# Nanobody loops against N-(5'-phosphoribosyl)anthranilate isomerase

The target is N-(5'-phosphoribosyl)anthranilate isomerase from an Acidobacteriota bacterium.

Target sequence: MTWIKICGTTNVSDALTAVDAGADAVGFVFFEGSPRKVNKETARDIVSQLPDHVEKVGVFVNPEQGQVVDTVNEVRLTATQCRLQRPANGPAEGERFYQPIRILVPLSVPLLLQDENRLRGLIADFSRVADEANRPGRPKKSNQLDTFLLDSGTPQEPGGTGKKFDWQRIAPLVQIMNKSVKVVIAGGLTPDNIAEAMRILRPWGVDVASGVEVEPGKKDPGKVRVNSSICCGLTQAGPRRYFSLAV

Starting nanobody, numbered sequentially along the chain: QVQLVESGGGLVQAGGSLRLSCAASGSISFINYRGWYRQAPGKERELVAAIDFNYETKYADSVKGRFTISRDNAKNTVYLQMNSLKPEDTAVYYCNFGNIFYGSGTVKSSNYWGKGTPVTVSS

Structure prediction before any mutation:
């Protein structure tokens, strides 16, 4: 079952539409310059109305010191997605989240494809990770970075570009990553192209923002439902989330 | 268990170039940031350049345009190409590898530091 994230949620109606359509996660944008940015108070109000099983992902770019921890705890986020997070602006050792959270690690596909040595280097890294994960007698690690999000962001356009990337060229990296980590594909996904992305890359999850919108920050409920239906139809879907509410 | 070894420092005339290397050994999973810091006599340690897992870079204003950070994941190595060196670049340069999050509910950071390599730029 492919994990589905609908990002750039700005109001409760769009968030509930995504959840009702079968989204596993909704995303909230907290960085300046995004047309989908929300403040903490708005995000908290939306989150309080969502089911506990839905992940609530905070998206940050170049956060201020303390911003990530404070926002997670105040909004009650379950996951973070941070770009340009550096030791100087990230959470300090000893700070506490209110609960364990998932960390989605962004990778810029355009930056990786600029230089074959970058791509080859990451393939080598993930080959080592896969070898260690599959070594007999090794216990599974907990609390490790295990979820990676491939997108089309760059330093010039760090998030929400709406552009797809070359799936065929990145497929060798995704194939090795799939052996040991969860891979989420983002960037320019629409109901018209998501099936092909899933066929080529076979990701653990998908992340869609602008491809299911009427305009920036406003979802098109029809596109959201078609997107989720395509993702469910491409995976071996079992009786899933909408039957869990029967009892 | 992670050991960082710097090389490439030394004495150079102003206007010259040096390339610092930092090789990591031992058991390493993922490292979010790799970087170079420097400390001149009587001054605090400062960030010179950093490169993250995503190949995004940051430079101190004083070195921007003259220094270039790069990495080779296959060799677990990070480099600092230092061009157009000035006497004020004289310092001990330290390699740093670090992680920020593990998702455990308490923020953890793992920081590995090299012993430093001296760079002296004569006028």
């Amino acid at each position: 079952m492919t994990w589905i994230k609908i990002c750039g949620t700005t109001n409760v109606s769009d968030a509930l539409t995504a959840v009702d359509a079968g989204a596993d996660a909704v995303g909230f944008v907290f960085f300046e310059g995004s047309p989908r940015k929300v403040n903490k108070e708005t995000a908290r109000d939306i989150v309080s109305q969502l089911p506990d099983h839905v992940e609530k992902v905070g998206v940050f770019v170049n956060p201020e010191q303390g911003q990530v921890v404070d926002t997670v705890n105040e909004v009650r986020l379950t996951a973070t997605q941070c770009r340009l997070q550096r030791p100087a602006n990230g959470p300090a050792e000893g700070e506490r989240f209110y609960q364990p959270i998932r960390i989605l690690v962004p990778l810029s596909v355009p930056l990786l494809l600029q230089d074959e040595n970058r791509l080859r280097g990451l393939i080598a890294d993930f080959s080592r990770v896969a070898d260690e994960a599959n070594r007999p007698g090794r216990p599974k690690k907990s609390n490790q970075l295990d979820t990676f999000l491939l997108d089309s962001g760059t330093p010039q356009e760090p998030g929400g570009t709406g552009k797809k990337f070359d799936w065929q060229r990145i497929a060798p990296l995704v194939q090795i990553m799939n052996k040991s980590v969860k891979v989420v594909i983002a960037g320019g996904l629409t109901p018209d192209n998501i099936a092909e992305a899933m066929r080529i890359l076979r990701p653990w999850g998908v992340d869609v923002a602008s491809g299911v919108e009427v305009e920036p920050g406003k979802k098109d409920p029809g596109k959201v439902r078609v997107n989720s239906s395509i993702c469910c139809g491409l995976t071996q879907a079992g009786p899933r989330r909408y039957f869990s509410l029967a009892v | 268990q992670v050991q960082l070894v710097e090389s490439g420092g030394g004495l150079v005339q102003a206007g010259g170039s040096l390339r610092l290397s930092c090789a990591a050994s031992g058991s390493i999973s993922f490292i979010n940031y790799r970087g170079w810091y420097r400390q001149a006599p009587g001054k605090e340690r400062e960030l010179v350049a950093a490169i993250d897992f995503n190949y995004e870079t940051k430079y101190a204003d004083s070195v921007k345009g003259r220094f270039t950070i790069s990495r080779d994941n296959a060799k677990n190595t990070v480099y600092l190409q230092m061009n157009s060196l000035k006497p004020e670049d004289t310092a001990v340069y330290y390699c740093n590898f670090g992680n920020i999050f593990y998702g455990s509910g308490t923020v953890k950071s793992s920081n590995y530091w090299g012993k430093g390599t001296p760079v002296t730029v004569s006028s």

Everything below is computed: the structures are models, and a score taken from the predicted interface, not a laboratory assay, decides whether each mutant counts as better or worse.

## CDR1 and CDR3 across the target's central strands and loops

The first mutant carries F30G/G103L/S109F, and its predicted affinity is lower than that of the starting design. Before the swaps, F30 in CDR1 rests against the target's F148, G103 in CDR3 only grazes P100 and N143, and S109, also in CDR3, hydrogen bonds to E93. Afterwards the model places none of the three new residues reliably. Losing the aromatic ring at 30 probably costs hydrophobic contact, but the three swaps can't be separated. The starting design remains the incumbent.

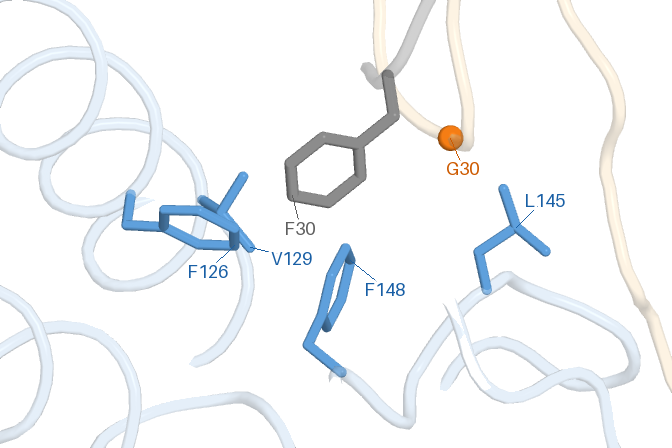
F30G near the target's F126, V129, L145 and F148, with the old side chain in gray, the new one in orange and the target's residues in blue. Dashes in these pictures mark polar contacts in a single prediction; the text counts only contacts that most of the models share.

Next comes F101I/S104V/T106S, all in CDR3, and predicted affinity is about the same. I101 now sits against the target's N143, where F101 had skimmed I103 and L145, and V104 makes firmer contact with P100 than S104 did. In exchange, S106 loses T106's contact with G94 and its hydrogen bond to R96, and nearby V107 gives up A92 and its backbone pairing with G94. Gains and losses plausibly offset each other. The incumbent stays.

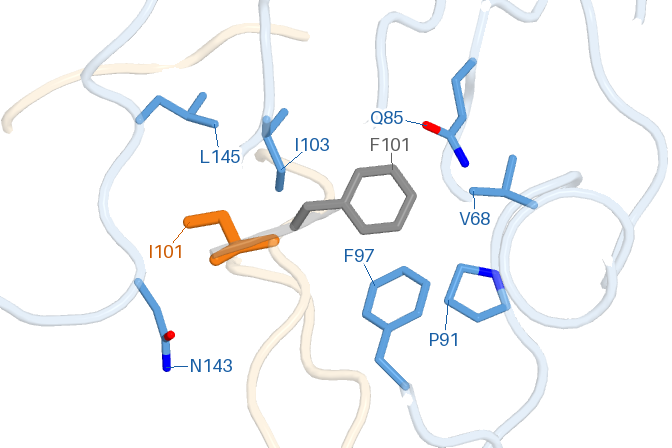
F101I near the target's V68, Q85, P91, F97, I103, N143 and L145.

Y33K/G98L pairs a CDR1 swap with a CDR3 swap, and this mutant is predicted to bind more tightly. Y33 had touched the target's R86 and P87 and hydrogen bonded to the backbone of Q85; K33 keeps only P87. Position 98 goes from no steady contact to a leucine resting on A88. The pose also shifts: I31 reaches L145 and F53 reaches V105, while F53 leaves L122 and F126. Leucine offers a hydrophobic side chain where glycine has none, which may help, though the credit can't be divided. This mutant becomes the incumbent.

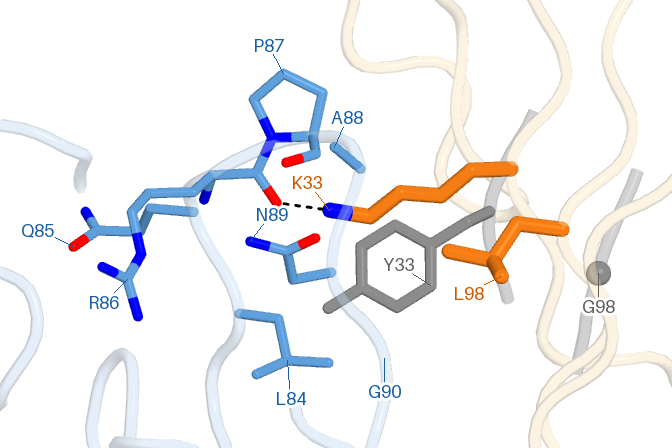
Y33K and G98L near the target's L84, Q85, R86, P87, A88, N89 and G90.

## CDR2 position 55 and the R118 helix, with CDR3 position 102

Y55W, a single CDR2 swap, gives a much lower predicted affinity. In the incumbent, Y55 lies against the target's R118, G121, L122 and D125, hydrogen bonds to D125, and makes a backbone hydrogen bond to R118. The model finds no dependable position for W55. Tryptophan is bulkier and lacks tyrosine's hydroxyl, so the old contacts are probably given up with nothing clear in their place. The incumbent is unchanged.

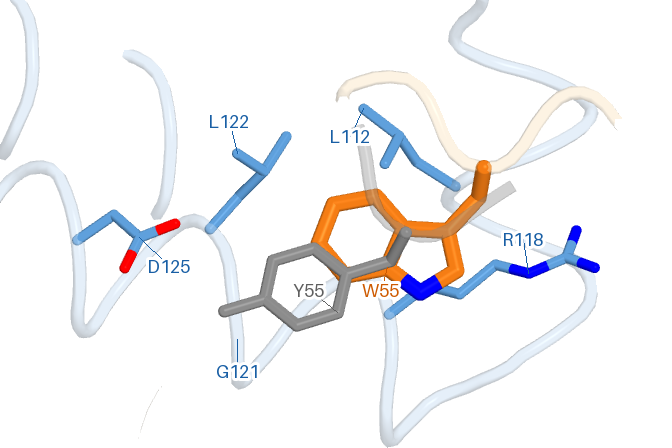
Y55W near the target's L112, R118, G121, L122 and D125.

With Y102F in CDR3, the mutant is predicted to bind more weakly. Y102 touches the target's I103; F102 touches I103 and L145, and the binder's E56 picks up L111. On contacts alone this looks like a gain, so they don't explain the drop. The swap removes only a hydroxyl, whose polarity may matter here. The incumbent holds.

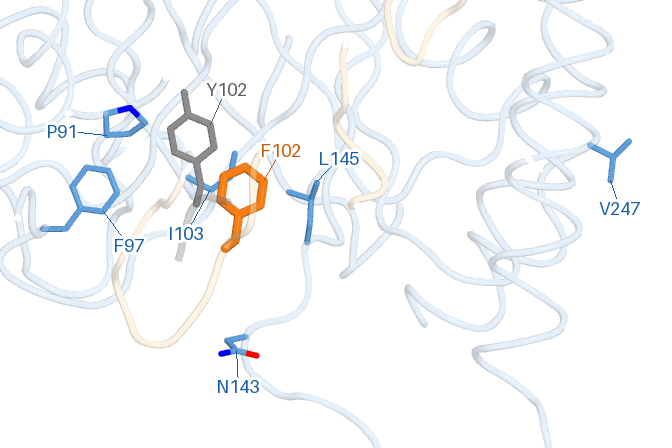
Y102F near the target's P91, F97, I103, N143, L145 and V247.

Y55T returns to CDR2, and again predicted affinity is much lower. The same contacts with R118, G121, L122 and D125 are at stake, and T55 isn't placed reliably either. Threonine keeps a hydroxyl but is small and has no ring, so it probably can't cover the surface tyrosine covers. The incumbent carries on.

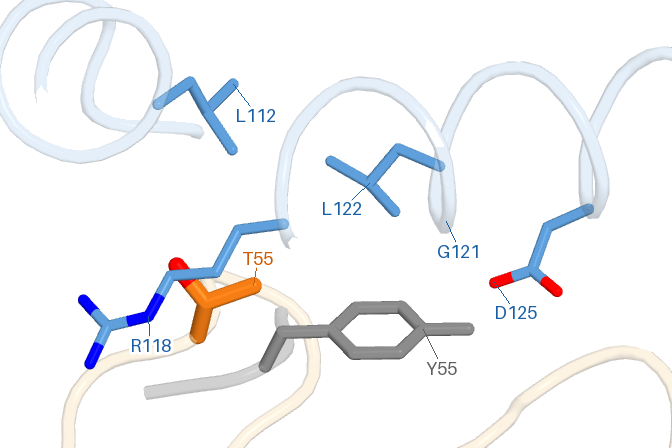
Y55T near the target's L112, R118, G121, L122 and D125.

## CDR3 position 98 and its neighbors

L98T/G103P changes two CDR3 positions, and predicted affinity is essentially unchanged. L98 loses its contact with the target's A88, and P103 no longer grazes N143 as G103 did. Elsewhere, E56 gains L111. The contact between L98 and A88 may therefore count for little, although the second swap could be masking a cost. The incumbent stays in place.

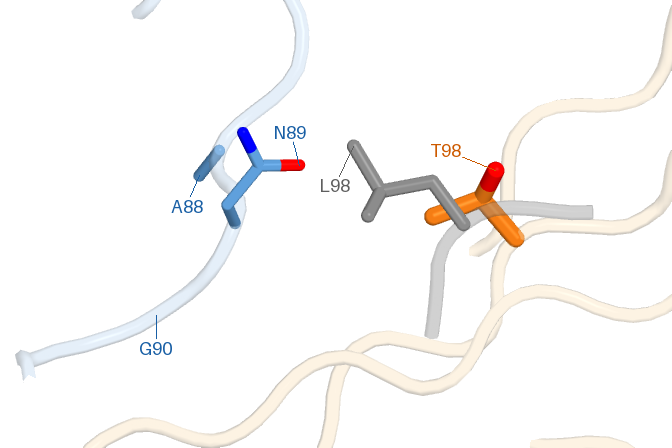
L98T near the target's A88, N89 and G90.

I31F/Y55W/L98I spans all three CDRs, and the mutant is predicted to bind far more weakly. I31 had rested on the target's V105 and L145, Y55 on the R118 helix, and L98 on A88; none of the replacements is placed with any certainty. Y55W alone gave a similarly large drop, so it could account for this one. What F31 and I98 contribute stays open. The incumbent is kept.

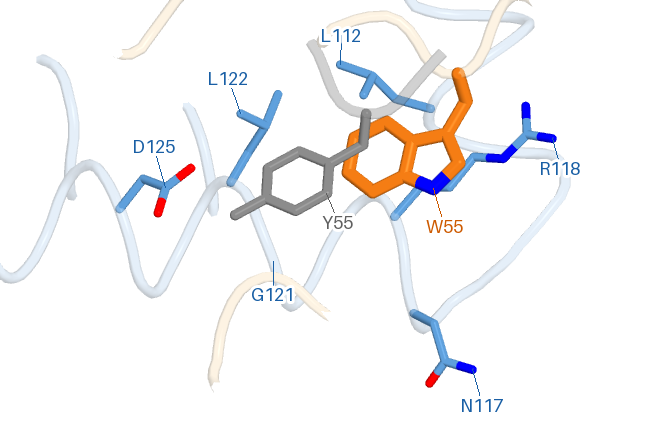
Y55W near the target's L112, N117, R118, G121, L122 and D125.

## CDR2 along the V105–S108 strand

F53Y is a lone swap in CDR2, and its predicted affinity is higher. F53 sits against the target's V105 and L107. Y53 keeps both and adds a hydrogen bond to the backbone of P106, while neighboring N54 gains contact with L107 and a hydrogen bond to the backbone of S108. The likely reason is that tyrosine keeps the aromatic ring and adds a polar hydroxyl. This mutant is the new incumbent.

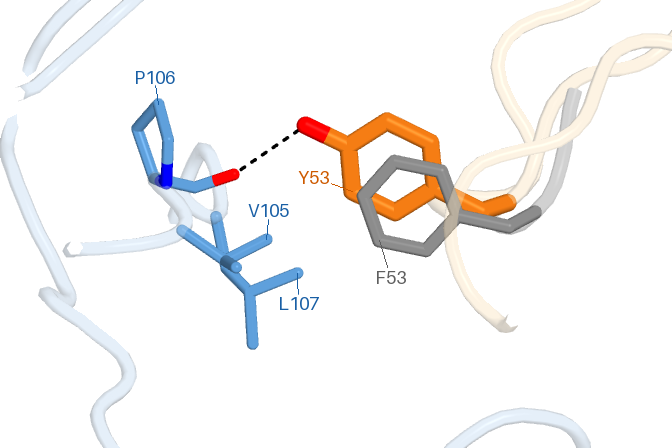
F53Y near the target's V105, P106 and L107.

## CDR3 along the G90–F97 loop, with CDR2 alongside

T57G/S104L/T106Y brings a much lower predicted affinity. T57 in CDR2 loses its hydrogen bond to the target's R118. In CDR3, L104 trades a backbone hydrogen bond to R96 for backbone pairing with I101 and contact with I103, and Y106 merely skims E95 and F97 where T106 had rested on R96. The pose moves: I31 leaves V105 and L145, and Y53 leaves V105. New contacts appear, including a salt bridge from the binder's R34 to D125, but they seem not to repay the lost hydrophobic contact. No single swap can be blamed, and the incumbent remains.

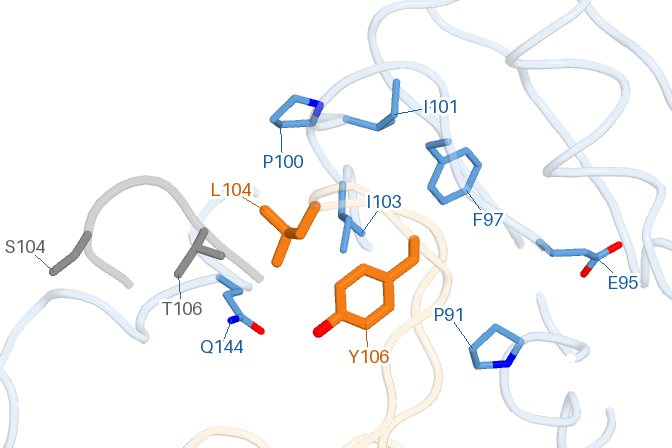
S104L and T106Y near the target's P91, E95, F97, P100, I101, I103 and Q144, with the old binder laid onto the new pose.

S109T, in CDR3, makes the predicted binding much weaker. S109 only grazes the target's G90, and T109 only grazes P91. K33 regains P87, while S104 loses its backbone hydrogen bond to R96. These are small changes for so large a drop, and the contacts don't account for it. The incumbent stands.

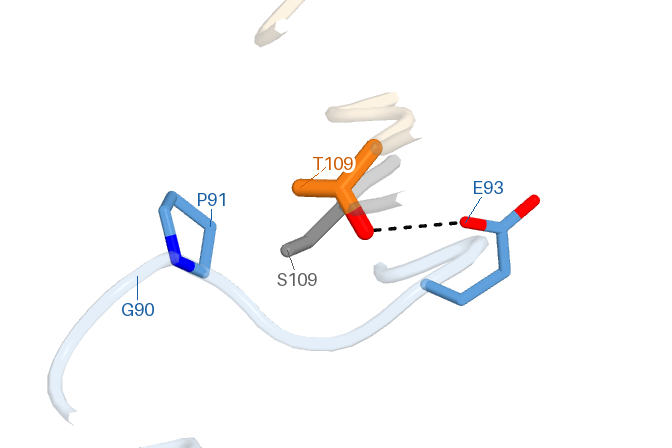
S109T near the target's G90, P91 and E93.

N54Y/L98V/V107I joins one CDR2 swap to two in CDR3, and predicted affinity is much lower. Y54 does well locally: it touches the target's L107, S108 and L112 and hydrogen bonds to the backbones of P106 and S108. But Y53 loses V105 and its own hydrogen bond to P106, V98 loses L98's contact with P87, and I107 keeps F97 but not P91. The bulkier Y54 may be displacing Y53, though the other swaps could share the blame. The incumbent is retained.

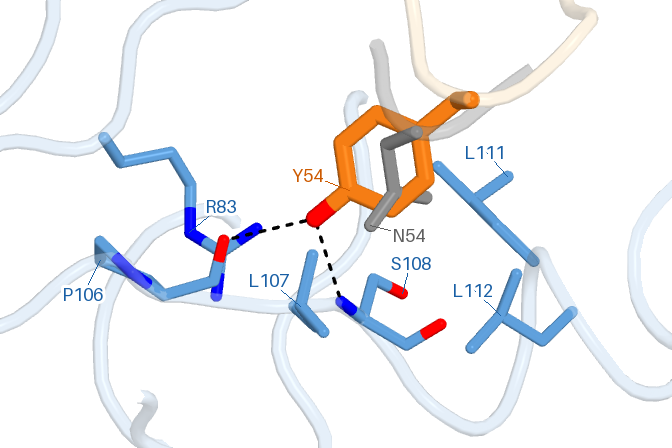
N54Y near the target's R83, P106, L107, S108, L111 and L112.

S109N is predicted to bind more weakly. N109 makes firmer contact with the target's G90 than S109 does, yet S104 again loses its backbone hydrogen bond to R96. A better local contact alongside a worse prediction leaves the cause unclear. The incumbent continues.

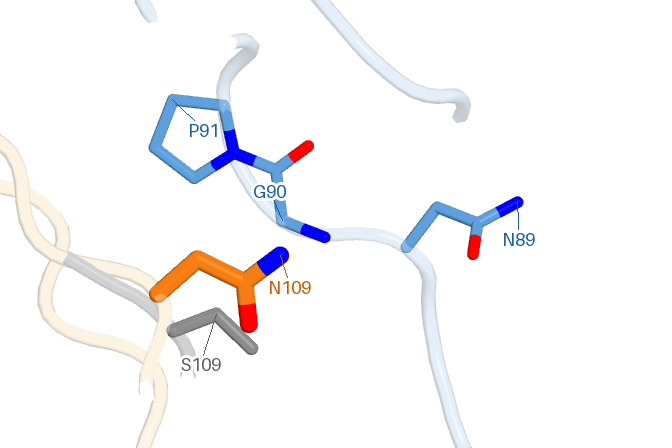
S109N near the target's N89, G90 and P91.

## CDR2 positions 55 and 56 with CDR3 position 109

Y55W/E56M/S109R is predicted to bind more tightly. W55 rests on the target's L112 and R118, giving up Y55's contacts with G121, L122 and D125. M56 spreads over R83, L84, L111, G153, T154, P155 and P158, where E56 had touched only L111. R109 forms a salt bridge with E95 and hydrogen bonds to Q85. A plausible reason is that methionine suits this largely nonpolar patch and arginine's positive charge suits E95. W55 alone did badly in an earlier incumbent, so its setting seems to matter, but the gain belongs to the three together. This mutant becomes the incumbent.

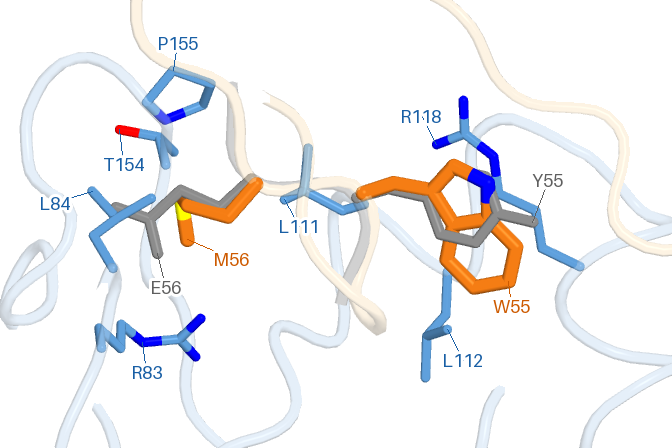
E56M and Y55W near the target's R83, L84, L111, L112, R118, T154 and P155, with the old binder laid onto the new pose.

## CDR3 positions 100 and 106 with CDR2 position 52

D52A/I100T/T106H sends predicted affinity much lower. A52 loses a glancing contact with the target's L84, and T100 only skims P91 and L145 where I100 had rested on Q85. H106 keeps R96 and adds a hydrogen bond to it. The pose shifts, though, taking F30 and I31 away from V105 and I31 away from L145. That lost hydrophobic contact probably outweighs the gain at 106, but the swaps can't be untangled.

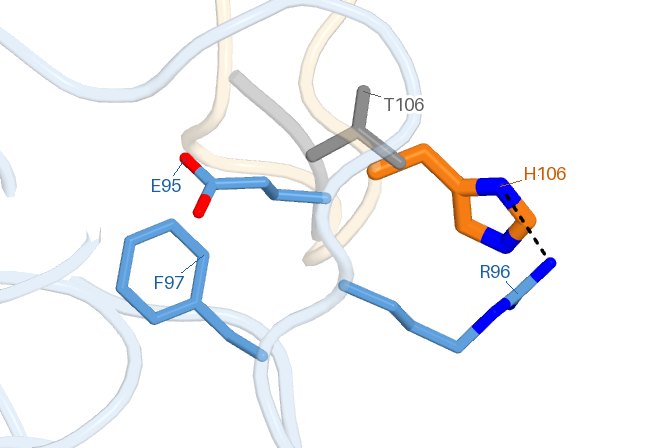
T106H near the target's E95, R96 and F97.

The incumbent with Y55W/E56M/S109R is therefore the best design overall, with a predicted affinity far higher than the starting nanobody's. It also carries Y33K, G98L and F53Y.

Final nanobody: QVQLVESGGGLVQAGGSLRLSCAASGSISFINKRGWYRQAPGKERELVAAIDYNWMTKYADSVKGRFTISRDNAKNTVYLQMNSLKPEDTAVYYCNFLNIFYGSGTVKRSNYWGKGTPVTVSS

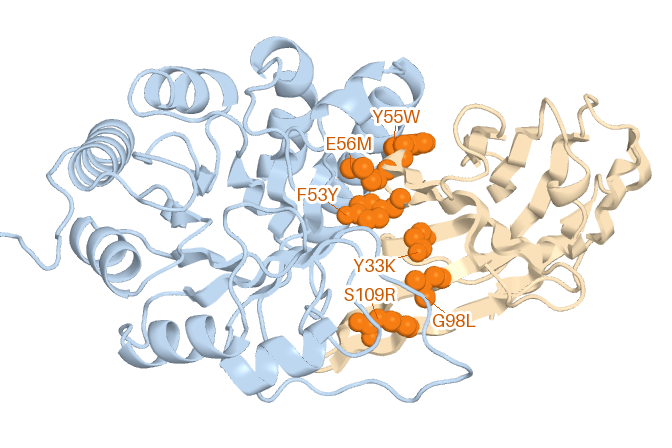
The whole final complex, with the target in pale blue, the binder in pale orange and the side chains that differ from the start as orange spheres.

## What this target wants from a binder

The predictions favor a hydrophobic core built from the binder's F30, I31 and Y53 against the target's V105, L107, L145 and F148. Position 53 gives the clearest lesson: an aromatic ring with a hydroxyl beats the ring alone. Beside it, N54 offers a compact polar side chain that reaches R83 and the backbone of S108; the one larger replacement tried there came in a losing combination.

Position 55 calls for care. Threonine is predicted to be poor, and tryptophan does well only together with M56 and R109. At 56, a long, flexible nonpolar side chain appears to suit the surface around L111, P155 and P158. At 109, threonine and asparagine both lower the prediction, while arginine, which can pair with E95, appears in the winning combination.

In CDR3, the predictions favor keeping Y102, which hydrogen bonds to Q85 in the final model. Leucine at 98 is a reasonable choice but not a proven need, since a mutant with threonine there scores about the same. K33 arrived together with L98, so its own value is unknown.

What to avoid, as far as these predictions go, is losing the aromatic ring at 30, shrinking position 55, or making groups of changes that pull CDR1 away from V105 and L145. A new local contact is no guarantee: several mutants gain one and are still predicted to bind more weakly.